A tryptophan on a helix is the most distinctive residue of this site on a VapC family toxin from Acinetobacter, the target for the nanobody below. All structures and outcomes come from computer prediction, with nothing measured in the laboratory.

Target: MTQSYVFDTNAILYALMKGVHIEKNLHSISVITEMELLSYSKLTLQDEVTLRGILSFFHCVELTQEIKQHAIWFRKNTGLKLPDSIVAATSLFCNCTLITSDKKLLNTPHIQTISFEKLYGI

Starting nanobody: QVQLQESGGGLVQAGGSLRLSCAASGTIFSTITLGWYRQAPGKEREFVATISATGLPVYADSVKGRFTISRDNAKNTVYLQMNSLKPEDTAVYYCAVRVRRGEEYDYWGQGTQVTVSS

Predicted complex (target, then binder):
């Protein structure tokens, strides 16, 4: 059975850079990840089209009341900054492993994580 | 596959207590987050409480201090202890698990009615 993951911002960027195949509608991102990718002030119109193209393959998970409560716990108890707390909470919400290269997220209790490099062998 | 069966609902006066149970079957109970959700007539389904595979509980603000979620992995069962019940807690309560399989869908139980009279 093909496993579903949550990607953080850098995992999306690495997937684009490395040309990794992303199966449509299998994986998820937090709304925070979408906001981070699309809010970079120097994006050209073509860059935005490219980003929206890859983002369309993901289920974008909104900040629900459930995710909010998990994010509050993570920020309070693990020292994660708020955006990362929401990303960690999203991985719990989805019951999915989080793809991240962030050392704090990789060491966060209660969630499953894997680095992009380990997952894709690069 | 996960099958979920809720029990323990009923009619109770305000201030009373009920304990809901959710018996789970399937291969993934001990590795996933499970939760309780509720839906009152005319309202959207809302989060009540979840408990992670590692035992981390979180609660909606409206139930904190009154409700306690727990899990018994040996019995593949999740519990919701509901104390100090209020008429606003009246709803169908669902046990659920969220599994990402390329879609956003969860496995849900059939629901159990909780009615709190004043």
């Amino acid at each position: 059975m093909t496993q579903s993951y949550v990607f953080d911002t850098n995992a999306i960027l690495y997937a684009l850079m490395k040309g990794v195949h992303i199966e449509k509608n299998l994986h998820s991102i937090s709304v925070i990840t979408e906001m981070e990718l699309l809010s970079y002030s120097k994006l050209t119109l073509q860059d935005e089209v490219t980003l929206r193209g890859i983002l369309s393959f993901f289920h974008c998970v909104e900040l629900t009341q459930e995710i909010k409560q998990h994010a509050i716990w993570f920020r309070k108890n693990t020292g994660l900054k708020l955006p990362d707390s929401i990303v960690a909470a999203t991985s719990l919400f989805c019951n999915c492993t989080l793809i991240t290269s962030d050392k704090k997220l990789l060491n966060t209790p209660h969630i499953q994580t894997i680095s992009f490099e380990k997952l894709y062998g690069i | 596959q996960v099958q979920l069966q809720e029990s323990g609902g009923g009619l109770v006066q305000a201030g009373g207590s009920l304990r809901l149970s959710c018996a789970a079957s399937g291969t993934i109970f001990s590795t996933i987050t499970l939760g309780w959700y509720r839906q009152a007539p005319g309202k959207e389904r809302e989060f009540v409480a979840t408990i992670s595979a590692t035992g981390l509980p979180v609660y909606a603000d409206s139930v904190k201090g009154r409700f306690t979620i727990s899990r018994d992995n040996a019995k593949n069962t999740v519990y919701l202890q509901m104390n100090s019940l209020k008429p606003e807690d009246t709803a169908v309560y669902y046990c659920a698990v969220r599994v990402r399989r390329g879609e956003e869908y969860d496995y849900w139980g059939q629901g159990t009615q909780v009615t709190v009279s004043s």

Residues are numbered sequentially along each chain, not by an antibody scheme. Each trial mutates the best nanobody so far, called the parent.

## Trial 1: CDR2 and CDR3

What do T50V, V97I and R98S do? Predicted binding is greatly reduced, and no reliable pose emerges. In the parent, T50 hydrogen-bonds to target H70, while R98 lies against target F93 and bonds to its backbone. Valine lacks the hydroxyl and serine the reach, so either loss could matter. V97 has no steady contact.

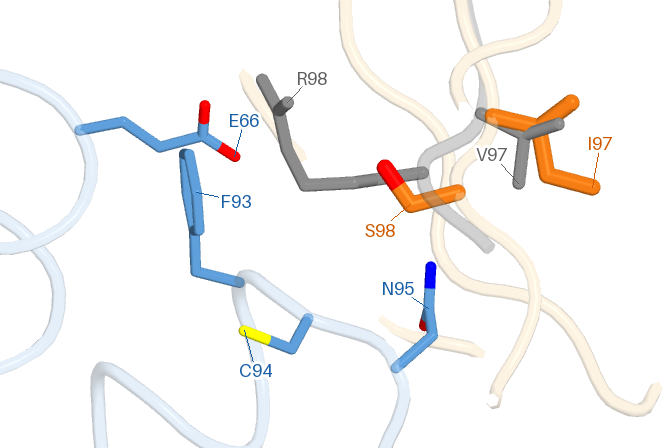
R98S and V97I on the parent's pose near target E66, F93 and N95, with old side chains gray, new ones orange and target residues blue. These views use one predicted model apiece and draw its polar contacts as dashes; only those that persist from model to model count as bonds in the text.

## Trial 2: Two serines

How does the nanobody take I32S and G102S? Predicted binding is essentially unchanged. Position 32 in CDR1 still brushes target N95, and position 102 in CDR3 trades faint contacts with target N25 and L26 for one with F93. New contacts elsewhere may offset the loss of T50's bond to target H70.

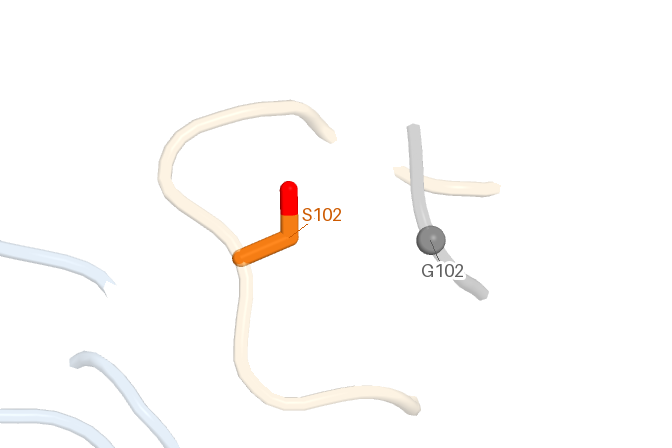
G102S, with the parent laid onto the new pose.

## Trial 3: Rings and a lysine

What follows from S52H, T54Y and R98K? The set is computed to be strongly unfavorable, with no dependable pose. In CDR2, S52 grazes target H110 and T54 hydrogen-bonds to it, so larger rings may crowd that spot. Lysine keeps R98's charge but lacks the flat guanidinium group that suits an aromatic neighbor like target F93.

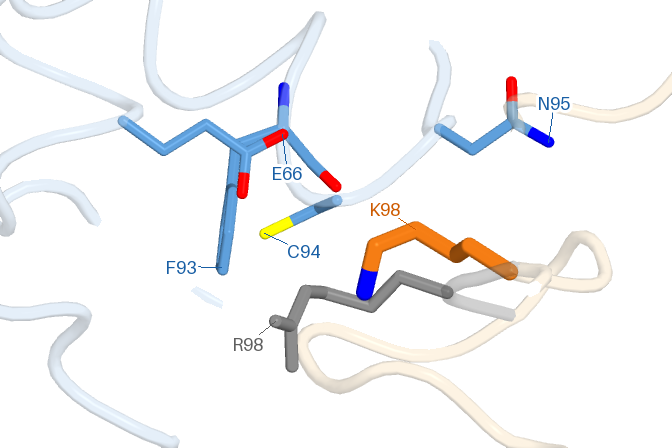
R98K near target E66, F93 and N95.

## Trial 4: Shorter side chains

And L56V with R100N and R101K? Predicted binding stays about level. Valine, still hydrophobic, preserves CDR2's packing against target W73 and H110. In CDR3, N100 gives up the hydrogen bond to target S28, while K101 settles against target H59, possibly compensating.

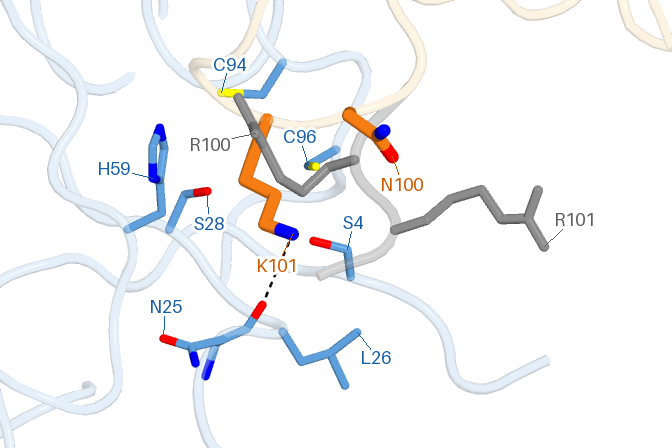
R100N and R101K near target S4, S28 and H59.

## Trial 5: Positions 56, 99 and 104

What comes of L56H, V99L and E104T? Predicted binding is reduced, and the pose is uncertain. V99 and E104 in CDR3 have little contact to lose. Polar histidine may suit target W73 less well than leucine does, though the three effects cannot be separated.

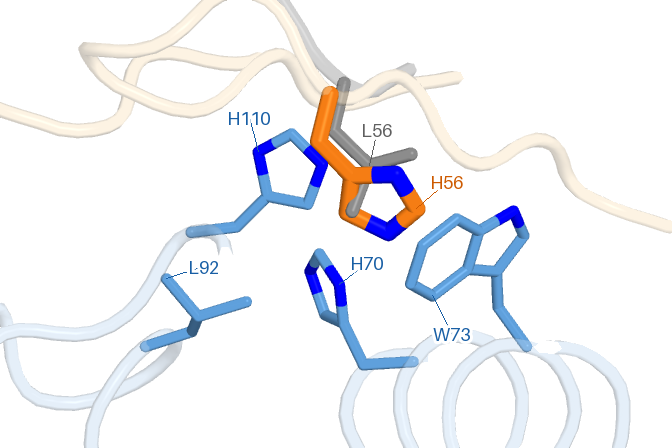
L56H near target H70, W73 and H110.

## Trial 6: Along CDR2

How do T54S, L56V and Y59L fare? They are computed to be unfavorable, leaving no trustworthy pose. Serine lacks the methyl group that may help T54 pack against target H110, and Y59 only skims target Q69. Since trial 4 tolerates L56V, the other mutations or the combination are likelier causes.

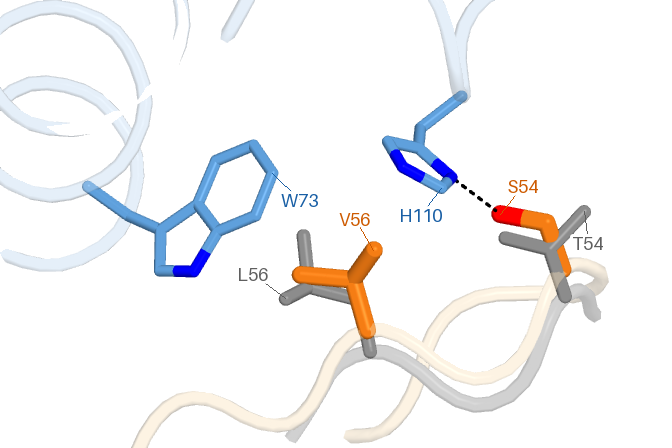
L56V and T54S near target W73 and H110.

## Trial 7: Two hydroxyls

What about L56T and Y59S? Predicted binding is sharply reduced, and the model cannot place the nanobody with confidence. Threonine resembles valine in shape but would bring a polar group toward target W73. Removing Y59's ring might also disturb the nanobody's own packing.

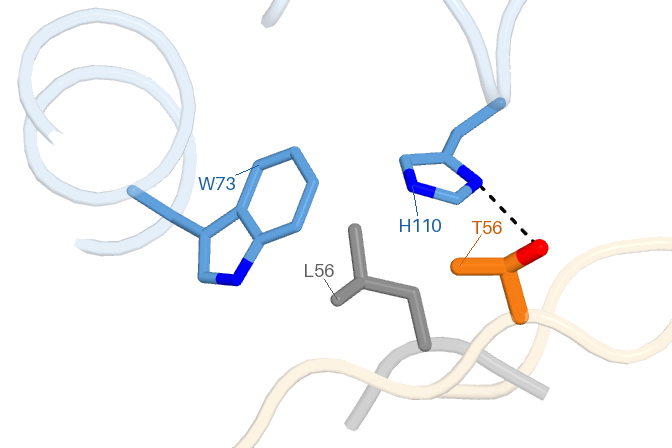
L56T near target W73 and H110.

## Trial 8: Smaller residues

What happens with P57A, R101G and E103T? Predicted binding is improved, and this variant becomes the parent. T103 rests against target H59 and V61, where its methyl group plausibly fits better than a charge; E103 only grazed target N25. Position 101 stays in light contact, and glycine may let CDR3 bend more freely. Position 57 has no steady contact before or after.

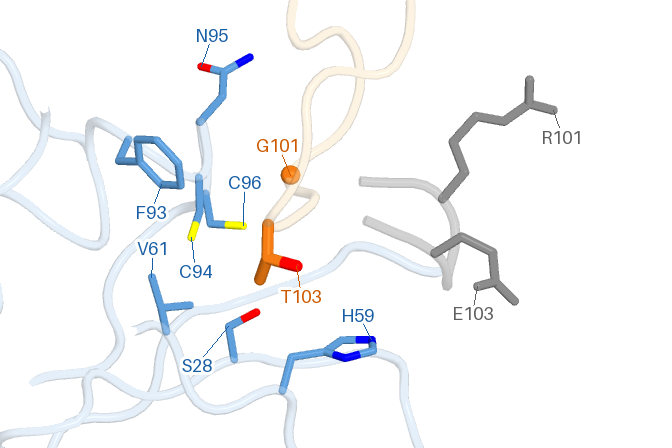
R101G and E103T near target H59, V61 and C94, with the parent laid onto the new pose.

## Trial 9: Glycine and alanine

What is the effect of T31G and V58A? They leave predicted binding about unchanged, so neither is kept. Alanine packs against target Q69 and H70 as valine does, and position 31 still brushes target N95. Framework D61 gains a salt bridge to target K68, without evident benefit.

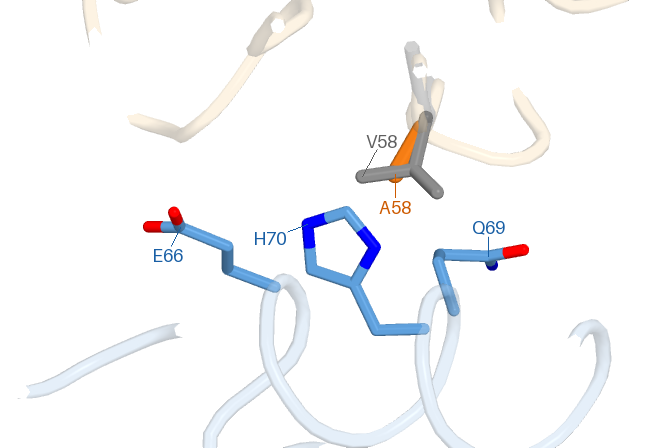
V58A near target E66, Q69 and H70.

## Trial 10: Positions 58 and 102

And V58A paired with G102R? Predicted binding is greatly improved, and both mutations enter the parent. Where G102 barely reached target F93 and C94, arginine's long side chain lies along target H59, and the residue hydrogen-bonds to the backbone of target N25. A58 retains its packing, while nanobody T33 and R98 gain backbone bonds to target N95. Neither mutation is tested alone, so the credit is shared.

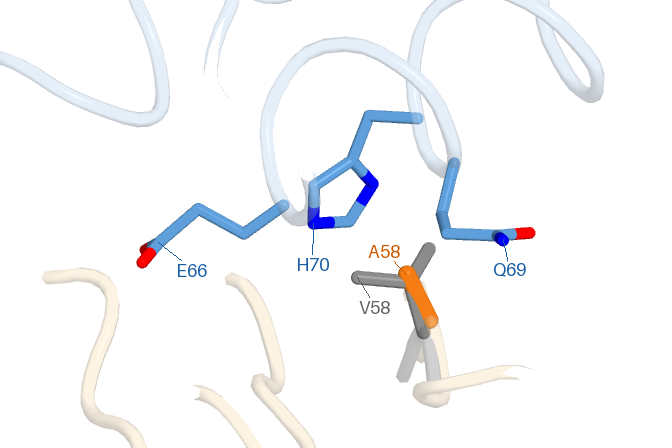
V58A near target E66, Q69 and H70.

## Trial 11: A threonine and two arginines

Where do T50S, R98L and R102G lead? The trio is computed to be highly unfavorable, and no convincing pose is found. In this parent, R98 forms a salt bridge with target E66, which leucine cannot make. Glycine removes R102's reach toward target H59, and serine trims the side chain that T50 sets against target E66.

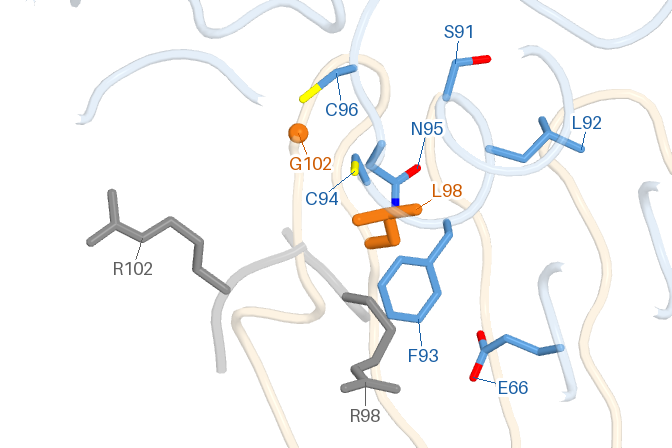
R98L and R102G on the parent's pose near target E66, F93 and N95.

## Trial 12: CDR1 and CDR2

How about T31G, I32N and S52P? Predicted binding is roughly unchanged, although the pose shifts. G31 gains a backbone bond to target N95, N32 loses a faint contact there, and proline's nonpolar ring packs against target H70 and L92. These gains may be canceled as T33 and T54 lose their bonds to target N95 and H110.

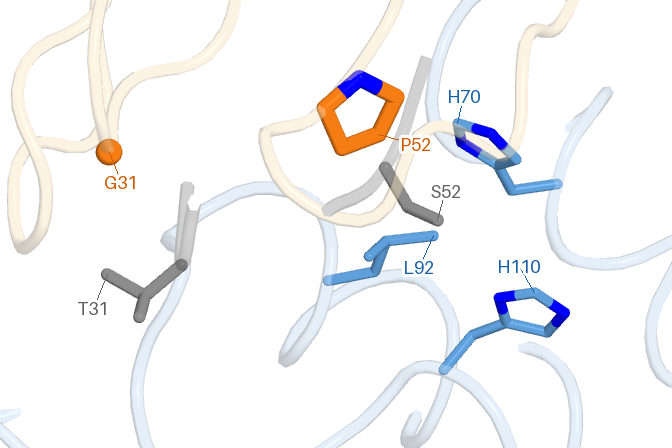
S52P and T31G near target H70, L92 and H110.

## Trial 13: Two prolines and a glutamate

What do S52P, Y59E and R98P bring? Predicted binding is much reduced, with no credible pose. Trial 12 tolerates S52P. Proline at 98, however, has neither a charge for target E66 nor a backbone NH to donate, and Y59E puts an acid near target Q69. Either could contribute.

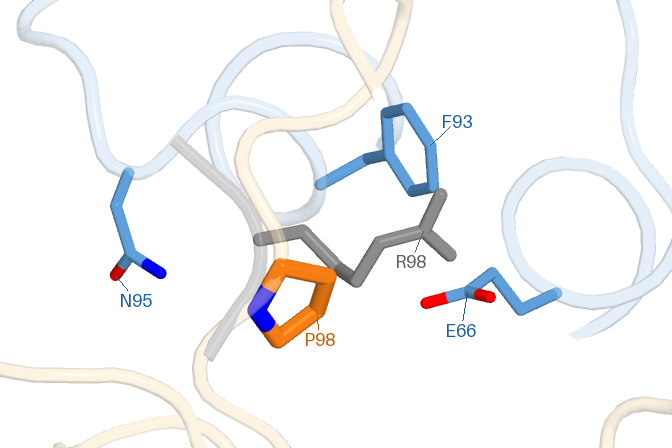
R98P on the parent's pose near target E66, F93 and N95.

## Trial 14: Branched side chains

What results from T50I, V99T and G101T? The combination is computed to be unfavorable. I50 still packs against target E66, and position 99 remains marginal. T101 meets target S4 but lacks glycine's backbone bond to target H59, while R98 and R100 lose backbone bonds to target N95 and C94. CDR3 may fit less well, despite new contacts from T33 and S52.

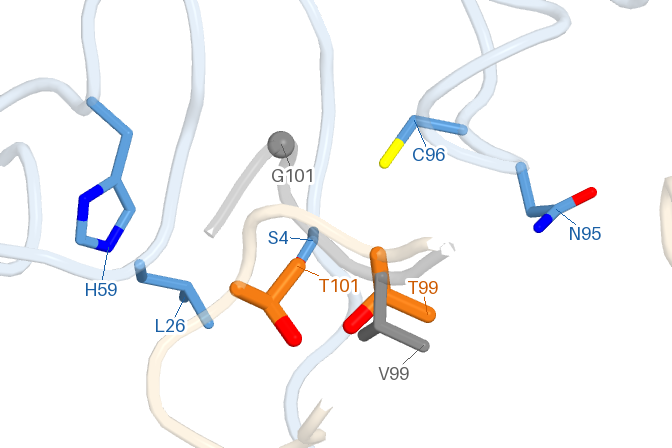
G101T and V99T near target S4, H59 and N95, with the parent laid onto the new pose.

## Trial 15: Within CDR1

What do I28T and T31G change? Predicted binding is strongly reduced. Neither position holds the target in the parent, and G31 merely grazes target N95, so their own contacts do not explain it. The effect may be indirect, since T33, Y37 and A58 lose contacts with target N95, E66 and Q69.

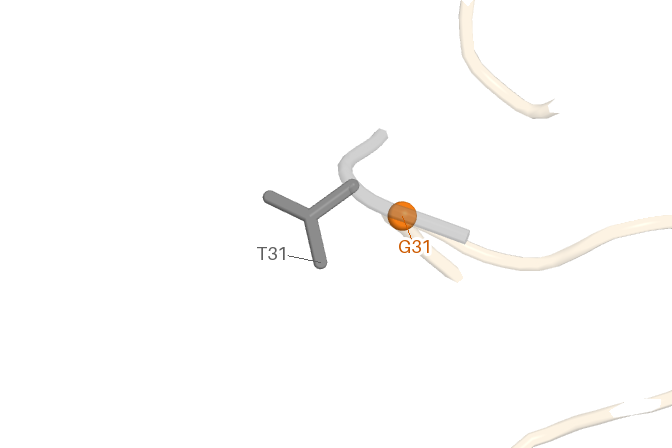
A close-up of T31G.

## Trial 16: CDR1 and CDR3

What about F29I and D106Q? They are computed to be very unfavorable. Neither position has steady target contact before or after, leaving the cause unclear. Altered loop support is one possibility, as T33 and R98 lose their backbone bonds to target N95, although T31 gains one.

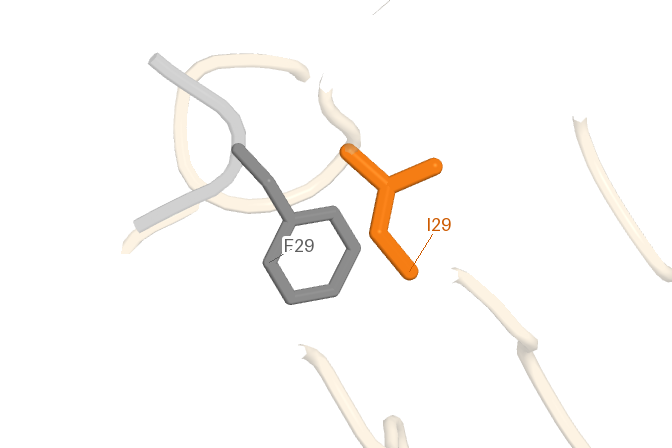
A close-up of F29I.

## What the target wants

The best design comes from trial 10 and carries P57A, V58A, R101G, G102R and E103T. Its interface is modelled confidently, and its predicted binding is greatly improved over the start.

Final nanobody: QVQLQESGGGLVQAGGSLRLSCAASGTIFSTITLGWYRQAPGKEREFVATISATGLAAYADSVKGRFTISRDNAKNTVYLQMNSLKPEDTAVYYCAVRVRGRTEYDYWGQGTQVTVSS

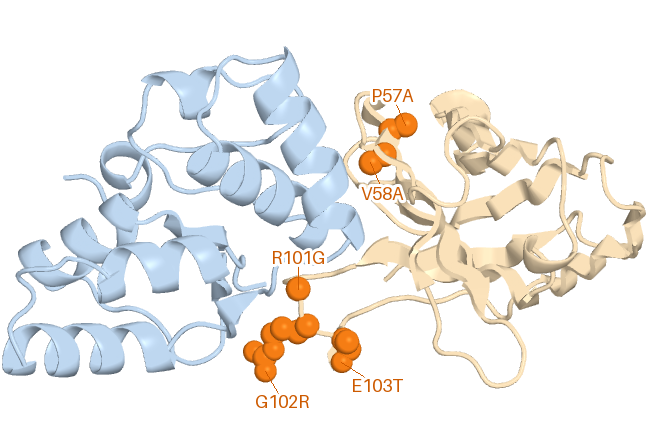
The final complex, with the target pale blue, the nanobody pale orange and the changed side chains as orange spheres.

Against the target's helices, the predictions favor leucine or valine at 56 beside W73, threonine at 54 bonding to H110, and alanine or valine at 58 against Q69 and H70. Nanobody Y37, F47 and T50 surround target E66, and nanobody D61 bonds to target Q69.

In CDR3, they favor arginine at 98, which pairs with target E66 and packs against F93. They also favor glycine, arginine and threonine at 101 to 103, near target H59. Backbone bonds from T33, R98 and R100 to target N95 and C94 complete the fit.

The predictions disfavor variants that replace R98, put polar residues at 56, or substitute Y59, I28 or F29, although the last two make no steady target contact. Every trial combines mutations, so these preferences for individual positions remain inferences.